Replacements in a Nanobody Facing an Asp-Bearing Loop of an A/B Barrel Domain

An aspartate in an exposed loop is the most distinctive feature of the site studied here, on the stress-response A/B barrel domain-containing protein of Chara braunii. It sat beside a lysine, with a glutamate and an arginine on neighboring strands, so that charges of both signs were crowded together. The binder was a nanobody, altered round by round, each time from the best design so far. Changes in binding are given as predictions, and the structures too were computed; nothing was measured, and whether any design really binds is unknown. Residues are numbered sequentially along each chain shown.

Target sequence: MLRHVALLEMKDGTPDSAVAGILTELESLKRTLPAEVKLVNYTFGQDAGLVPSGNAHVAVVADFEDEDGYRAYQSNAEHQAIIKNFIIPHLRKLTTSQFIIKA

Starting nanobody: EVQLVESGGGLVQAGGSLRLSCAASGFTVSDNLMTWYRQAPGKEREWVAAILSSGMTYYADSVKGRFTISRDNSKNTVYLQMNSLKPEDTAVYYCNVNLRRRGRSSKDYWGQGTQVTVSS

Predicted complex (target, then binder):
Amino acid sequence: MLRHVALLEMKDGTPDSAVAGILTELESLKRTLPAEVKLVNYTFGQDAGLVPSGNAHVAVVADFEDEDGYRAYQSNAEHQAIIKNFIIPHLRKLTTSQFIIKA
Amino acid sequence: EVQLVESGGGLVQAGGSLRLSCAASGFTVSDNLMTWYRQAPGKEREWVAAILSSGMTYYADSVKGRFTISRDNSKNTVYLQMNSLKPEDTAVYYCNVNLRRRGRSSKDYWGQGTQVTVSS
């Protein structure tokens, strides 16, 4: 199983509605991703505010059966549209990692 | 000190090509999301193309397939290759980065812009 983690740091002054919009679009994407993505888990949320500063604002964790699923996710048109229209306009930094999870 | 210097603009006929450059100093281009914006007279500045630190690229629908953003990390420079230019691409083009300075809010930095004029 392949775990993909994405951490989004938003520009200062990004309205709360923009972050909420990202989460709403990701919830829609969770329901519409096709079977070729081989999605096992898809979890995301706004930072809980447990530390004073330095955390990313949004985290996304996606689990795929294999690398082919991950690549289908990367190229998925609805996913790409969310990145272009909802994320890029407010994004300061994106940090990602992909790693293998043994069952 | 952060600086962004755009160049490569000019007058070109419709269907032509131009290559814009954005020379950066005071930060590392490859560590940051770099974006090209444009502003036509009487219009708001709009996002055109972005390249993430990972090297992934994204484009506004109005330019997708015609424009290509790239970078040369050894020169700390970002490029915008503009092909199949149309009169509606006429604008001042700006390079942008948003940086967080230690102990401060993040801030947008802009270059002076370079004029692109596409004649019909």

The aspartate was target Asp12. In the starting model, three binder residues of CDR3 met it: Arg100 by a salt bridge, which it also made with target Glu9, and Ser105 and Ser106 by hydrogen bonds. Binder Asp108 paired with target Lys11, and Asn98 lay against Lys11 and Arg92. The other half of the site was greasier. There, binder Leu33, Trp47, Ala50, Leu52 and Tyr58 covered target Ile83, Ile88, Leu91 and Leu94, and binder Asp61 paired with target Lys84.

1. Round 1 combined p.Asn98Asp and p.Arg100Glu, both in CDR3. Predicted affinity was much lower, and the starting design was kept. Asp98 still rested on target Lys11 and Arg92. Glu100 gave up the salt bridges to Glu9 and Asp12, gained one with Arg92, and came close to the like-charged Glu9. Placing two new acids near the target's own acids probably carried a cost, but the two replacements were not separated.

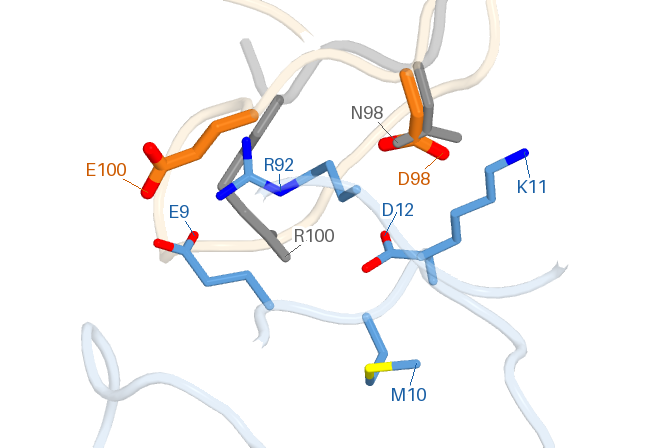
Close-up of p.Asn98Asp and p.Arg100Glu near target Glu9, Met10, Lys11, Asp12 and Arg92, with the old side chains gray, the new ones orange and the target's residues blue. Each close-up shows one of several predicted models, with close polar atoms joined by dashes; the discussion ignores those that don't recur across predictions.

2. Round 2 paired p.Leu99Asp with p.Ser106Tyr in CDR3. Predicted affinity decreased greatly, so the best design so far stayed in place. Leu99 had only grazed target Arg92, whereas Ser106 had held Asp12 through both its backbone and its side chain. The new model gave no reliable placement for either residue. Tyrosine is much larger than serine, which may have disturbed the contact with Asp12, though the effect of Asp99 cannot be excluded.

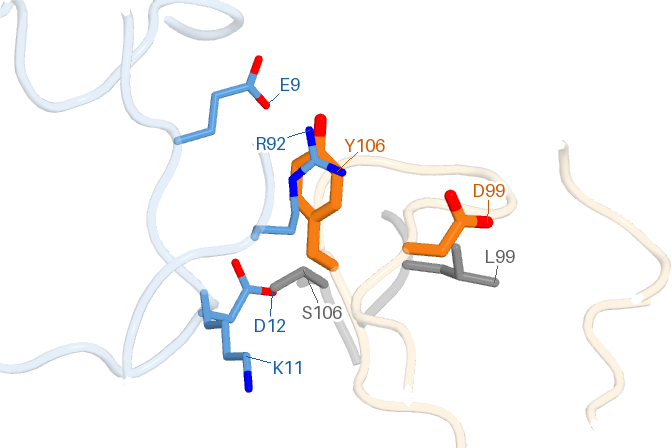
Close-up of p.Leu99Asp and p.Ser106Tyr with target Glu9, Lys11, Asp12 and Arg92.

3. In round 3, p.Leu33Val in CDR1 was joined by p.Leu52Glu in CDR2. Predicted affinity was lower, and neither replacement was carried forward. Val33 still covered target Leu91 and Glu52 still lay on Leu94, while binder Ser53 gained a hydrogen bond to the backbone of Leu94. The likelier fault, by inference, was a charged glutamate set against a greasy leucine.

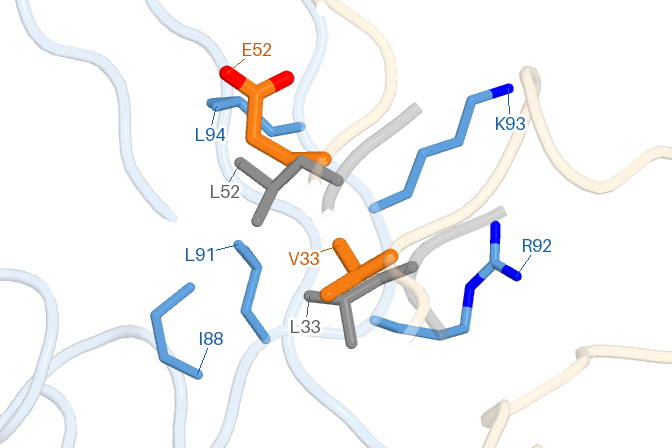
Close-up of p.Leu33Val and p.Leu52Glu with target Ile88, Leu91, Arg92, Lys93 and Leu94.

4. Round 4 tested p.Met56Arg in CDR2 on its own. Predicted affinity increased, and this became the best design so far. Met56 had brushed target Gln74; Arg56 touched Gln74 and Gln80, still only lightly. Nearby, binder Tyr58 gained packing and a hydrogen bond with Gln80. A polar arginine probably suited these two glutamines better than methionine did.

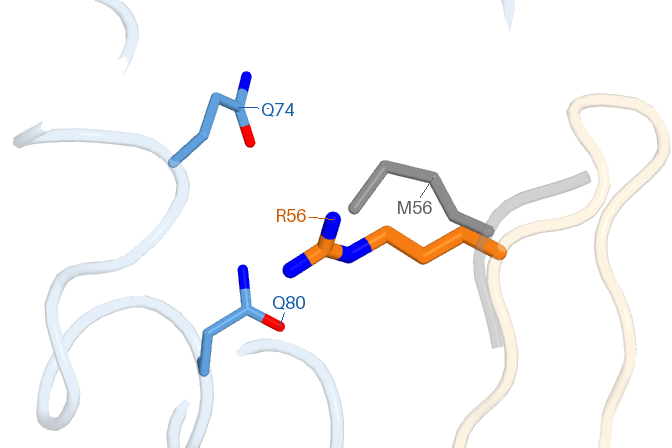
Close-up of p.Met56Arg with target Gln74 and Gln80.

5. Round 5 brought together p.Asn98Leu, p.Arg100Leu and p.Ser106Pro, all in CDR3. Predicted affinity fell sharply, and the round 4 design was retained. Before the change, Asn98 lay on target Lys11 and Arg92, Arg100 paired with Glu9 and Asp12, and Ser106 bonded to Asp12. Afterward none of the three could be placed with confidence. Removing three polar side chains from a charged surface is a plausible cause, with no way to apportion it.

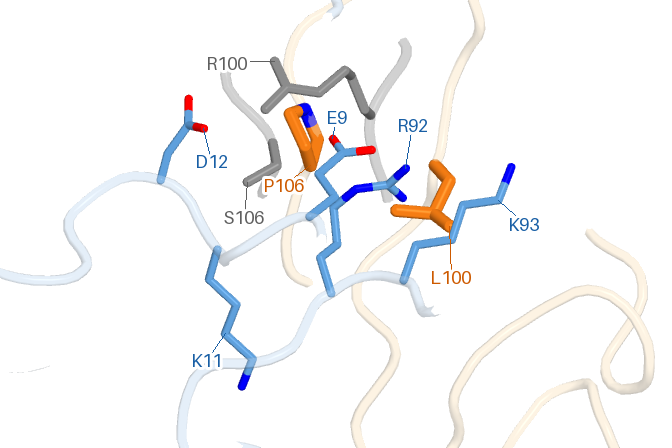
Close-up of p.Arg100Leu and p.Ser106Pro, laid onto the earlier design's pose, with target Glu9, Lys11, Asp12, Arg92 and Lys93.

6. Round 6 made three CDR2 replacements, p.Leu52Phe, p.Tyr58Trp and p.Tyr59Asp. Predicted affinity was higher, and all three were carried forward. Phe52 packed firmly on target Ile88, Leu91 and Leu94, which Leu52 had only skimmed. Trp58 kept its packing on Gln80, Ile83, Lys84 and Ile88 but lost the hydrogen bond to Gln80. Asp59 gained a salt bridge and a backbone hydrogen bond to Lys84. Broader aromatic cover and an acid facing a lysine may both have helped; their shares are unknown.

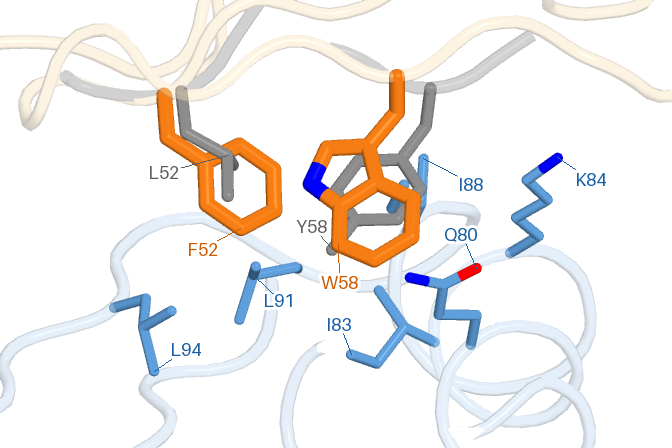
Close-up of p.Leu52Phe and p.Tyr58Trp with target Gln80, Ile83, Lys84, Ile88, Leu91 and Leu94.

7. Round 7 introduced p.Ser106His and p.Asp108Glu in CDR3. Predicted affinity was much lower, leaving the round 6 design as the best so far. Glu108 preserved the salt bridge to target Lys11. His106, however, left Asp12 and instead packed on and hydrogen-bonded to Arg92, while binder Arg100 lost its salt bridge with Asp12. The loosened hold on Asp12 was the probable cause.

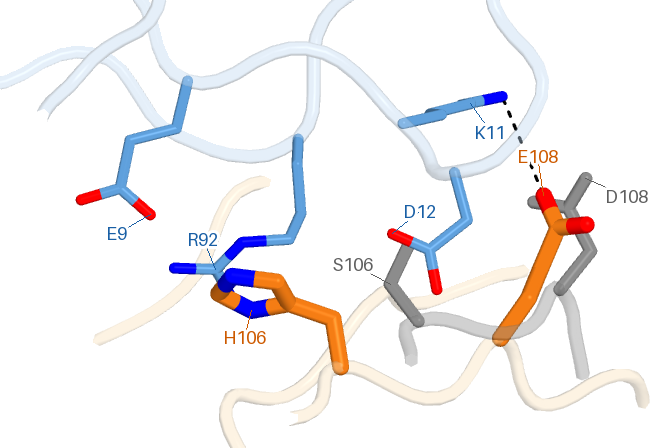
Close-up of p.Ser106His and p.Asp108Glu with target Glu9, Lys11, Asp12 and Arg92.

8. Round 8 joined p.Trp58Tyr in CDR2 to p.Arg100Glu in CDR3. Predicted affinity was essentially unchanged, and the best design so far was not replaced. Tyr58 kept target Ile83, Lys84 and Ile88 but lost Gln80. Glu100 exchanged its predecessor's salt bridges to Glu9 and Asp12 for one with Arg92, despite sitting near Glu9. The new pairing may have offset the lost ones.

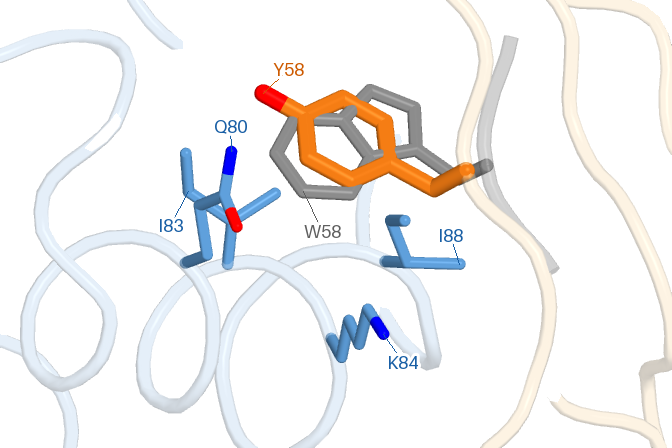
Close-up of p.Trp58Tyr with target Gln80, Ile83, Lys84 and Ile88.

9. Round 9 combined p.Phe52Tyr and p.Arg56Lys in CDR2 with p.Ser106Lys in CDR3. Predicted affinity decreased greatly, and nothing was carried forward. Phe52 had covered target Ile88, Leu91 and Leu94, the Arg56 side chain had bonded to the backbone of Gln74, and Ser106 had held Asp12. No dependable position was modelled for any replacement. The long lysine at 106 may have been too large, but this round could not show it.

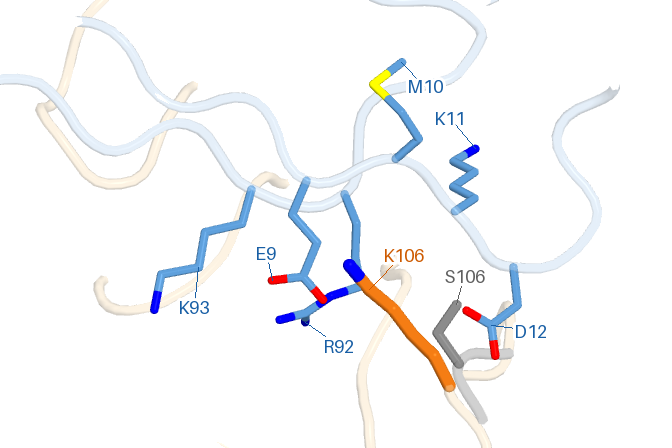
Close-up of p.Ser106Lys, laid onto the earlier design's pose, with target Glu9, Met10, Lys11, Asp12, Arg92 and Lys93.

10. Round 10 placed p.Ser53Ala in CDR2 alongside p.Leu99Phe and p.Arg100Trp in CDR3. Predicted affinity was far lower, and the round 6 design stood. Ser53 and Leu99 had made only marginal contact, with target Leu94 and Arg92 respectively, while Arg100 had paired with Glu9 and Asp12. The new side chains had no trustworthy placement. Uncharged tryptophan can form no salt bridge, a plausible but unisolated reason.

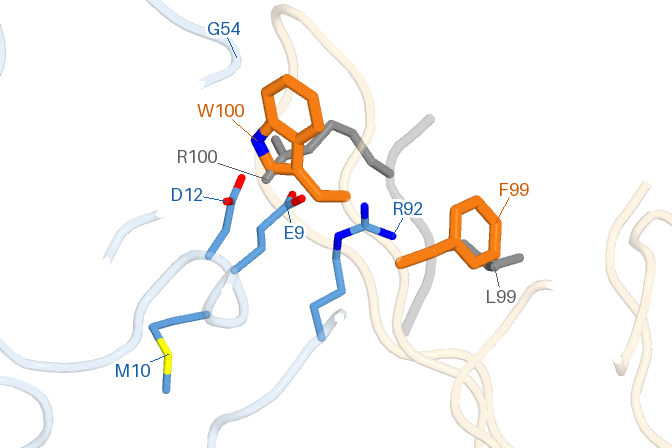
Close-up of p.Leu99Phe and p.Arg100Trp, laid onto the earlier design's pose, with target Glu9, Met10, Asp12, Gly54 and Arg92.

11. Round 11 tried p.Leu33Met in CDR1 with p.Trp58Tyr in CDR2. Predicted affinity hardly changed, so the best design so far was kept. Met33 reached target Ile88 as well as Leu91, and binder Ser106 gained a hydrogen bond to Asp12. Against this, Tyr58 lost Gln80 and binder Asp59 lost its salt bridge with Lys84. Small gains and losses may have balanced.

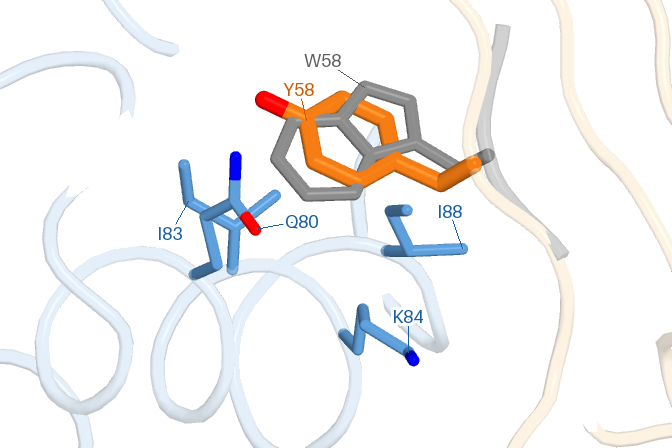
Close-up of p.Trp58Tyr with target Gln80, Ile83, Lys84 and Ile88.

12. Round 12 made the single CDR3 replacement p.Leu99Ile. Predicted affinity stayed level, and the replacement was not adopted. Both side chains merely skimmed target Arg92. They are alike in size and greasiness, which probably explains the indifference.

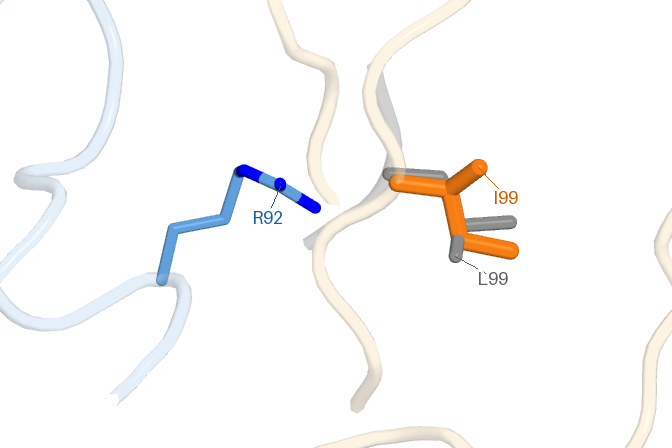
Close-up of p.Leu99Ile with target Arg92.

13. Round 13 united p.Leu33Val in CDR1 with p.Ser105Val and p.Ser106Arg in CDR3. Predicted affinity dropped by a large margin, and the earlier design was retained. Leu33 had packed on target Leu91, Ser105 had lightly touched Asp12, and Ser106 had bonded to it. The model settled on no clear position for the new residues. A bulky arginine in place of small Ser106 may have contributed, though the three effects remained entangled.

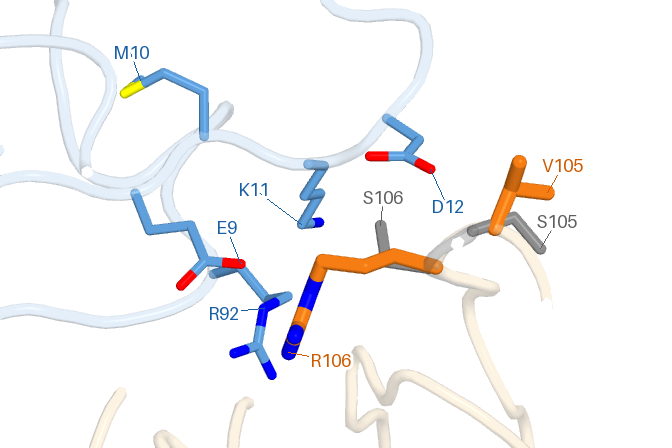
Close-up of p.Ser105Val and p.Ser106Arg, laid onto the earlier design's pose, with target Glu9, Met10, Lys11, Asp12 and Arg92.

14. Round 14 reversed a charge in CDR3 with p.Arg104Glu. Predicted affinity was about the same, and the best design so far did not change. Arg104 had only brushed target Asp12 and Ser53; Glu104 made no lasting contact, while binder Ser105 gained a hydrogen bond to Asp12. With so little contact at stake, the small effect was unsurprising.

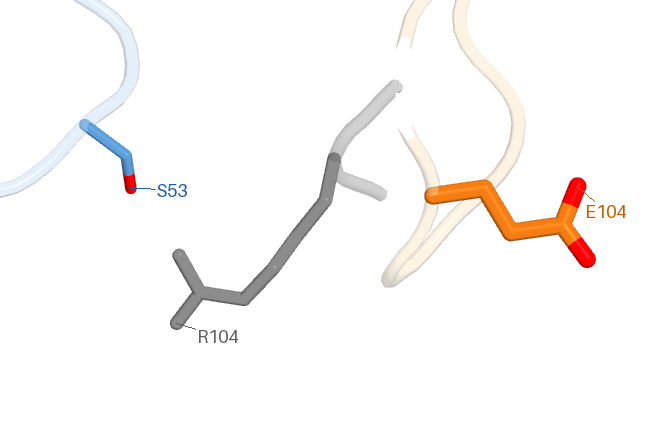
Close-up of p.Arg104Glu with target Ser53.

15. Round 15 changed one CDR3 residue, p.Asn98Trp. Predicted affinity was much lower, and the replacement was dropped. Asn98 had rested on target Lys11 and Arg92, but Trp98 received no secure placement. Since nothing else changed, the loss belonged to this position; tryptophan's bulk was the probable reason.

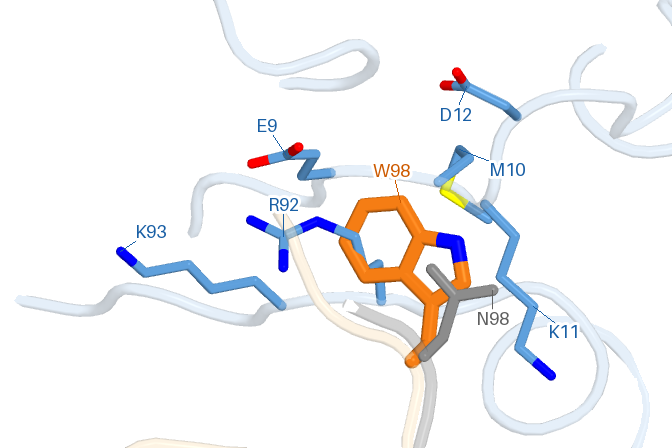
Close-up of p.Asn98Trp, laid onto the earlier design's pose, with target Glu9, Met10, Lys11, Asp12, Arg92 and Lys93.

16. Round 16 assembled p.Leu33Met in CDR1 with p.Leu99Trp and p.Ser106Glu in CDR3. Predicted affinity decreased greatly, and none was kept. Met33 still covered target Leu91, and Trp99 still only skimmed Arg92. Glu106 gained a salt bridge with Arg92 and kept a side-chain bond to the backbone of Asp12, but its own backbone bond to Asp12 vanished, as did binder Arg100's salt bridge there. Glutamate's like charge beside Asp12 may have hurt, although the contacts explain the size of the loss only in part.

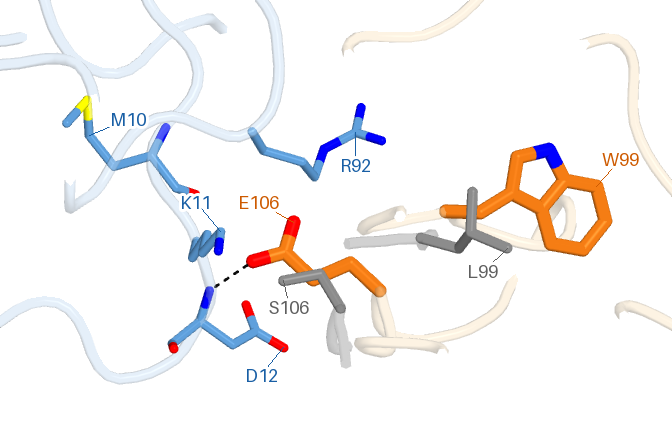
Close-up of p.Leu99Trp and p.Ser106Glu with target Met10, Lys11, Asp12 and Arg92.

17. Round 17 examined p.Ser106Lys alone. Predicted affinity was again far lower, and the best design so far remained. Ser106 had gripped target Asp12 through backbone and side chain; Lys106 had no credible modelled position. Here the loss could be assigned to residue 106, where a long side chain probably did not fit the place of a small serine.

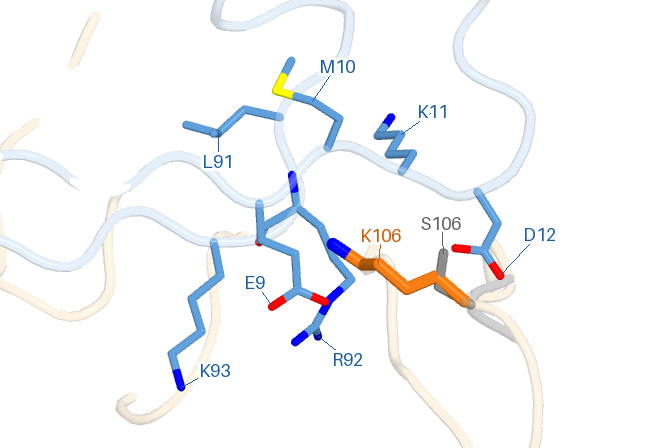
Close-up of p.Ser106Lys, laid onto the earlier design's pose, with target Glu9, Met10, Lys11, Asp12, Leu91, Arg92 and Lys93.

18. Round 18 coupled p.Leu33Ile in CDR1 with p.Arg102Pro in CDR3. Predicted affinity increased, and both replacements entered the best design so far. Ile33 kept its packing on target Leu91 and added Lys93, a modest gain in cover that may have helped. Residue 102 had no steady target contact before or after, so the contacts do not show what proline contributed.

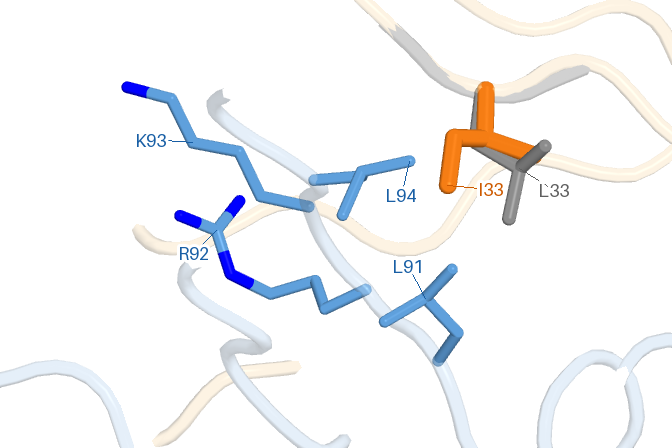
Close-up of p.Leu33Ile with target Leu91, Arg92, Lys93 and Leu94.

The round 18 design was the best overall, with a predicted affinity far higher than that of the starting nanobody. It carried p.Leu33Ile, p.Leu52Phe, p.Met56Arg, p.Tyr58Trp, p.Tyr59Asp and p.Arg102Pro.

Final nanobody: EVQLVESGGGLVQAGGSLRLSCAASGFTVSDNIMTWYRQAPGKEREWVAAIFSSGRTWDADSVKGRFTISRDNSKNTVYLQMNSLKPEDTAVYYCNVNLRRPGRSSKDYWGQGTQVTVSS

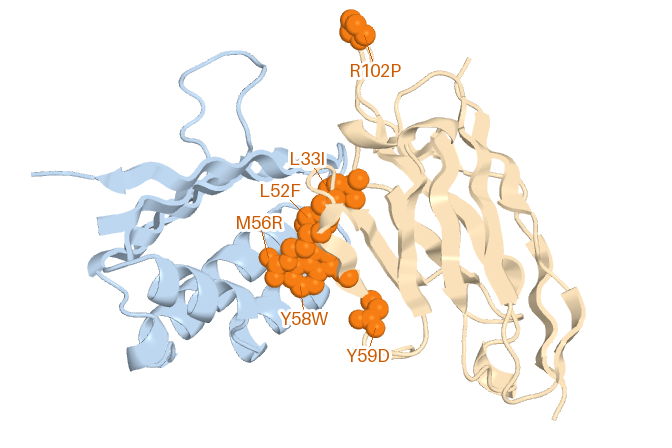
The whole final complex, with the target pale blue, the binder pale orange and the side chains that differ from the start shown as orange spheres.

What the predictions favored was a binder with two different halves. Facing target Asp12, they favored keeping Ser106 small and hydroxyl-bearing: every substitute tried there accompanied a large loss, and lysine failed alone. Asn98 also appeared best left as it was, since tryptophan failed alone and aspartate and leucine failed in company. At position 100, a side chain able to form salt bridges seemed useful. Arginine paired with Glu9 and Asp12, and glutamate was tolerated once, beside p.Trp58Tyr, but not beside p.Asn98Asp; leucine and tryptophan appeared only in combinations that lost heavily. An acid at 108 paired with Lys11.

Over Ile88, Leu91 and Leu94, the predictions favored greasy side chains: phenylalanine at 52, an aromatic at 58, where tryptophan and tyrosine ranked much alike, and isoleucine at 33, its credit shared with p.Arg102Pro. Glutamate at 52 was best avoided, with the reservation that it was tested beside p.Leu33Val. Arginine at 56 suited the edge near Gln74 and Gln80, the clearest single gain. Aspartate at 59 offered Lys84 a partner, but its separate value was never tested. Positions 99 and 104 left some freedom, as isoleucine and glutamate, respectively, changed little.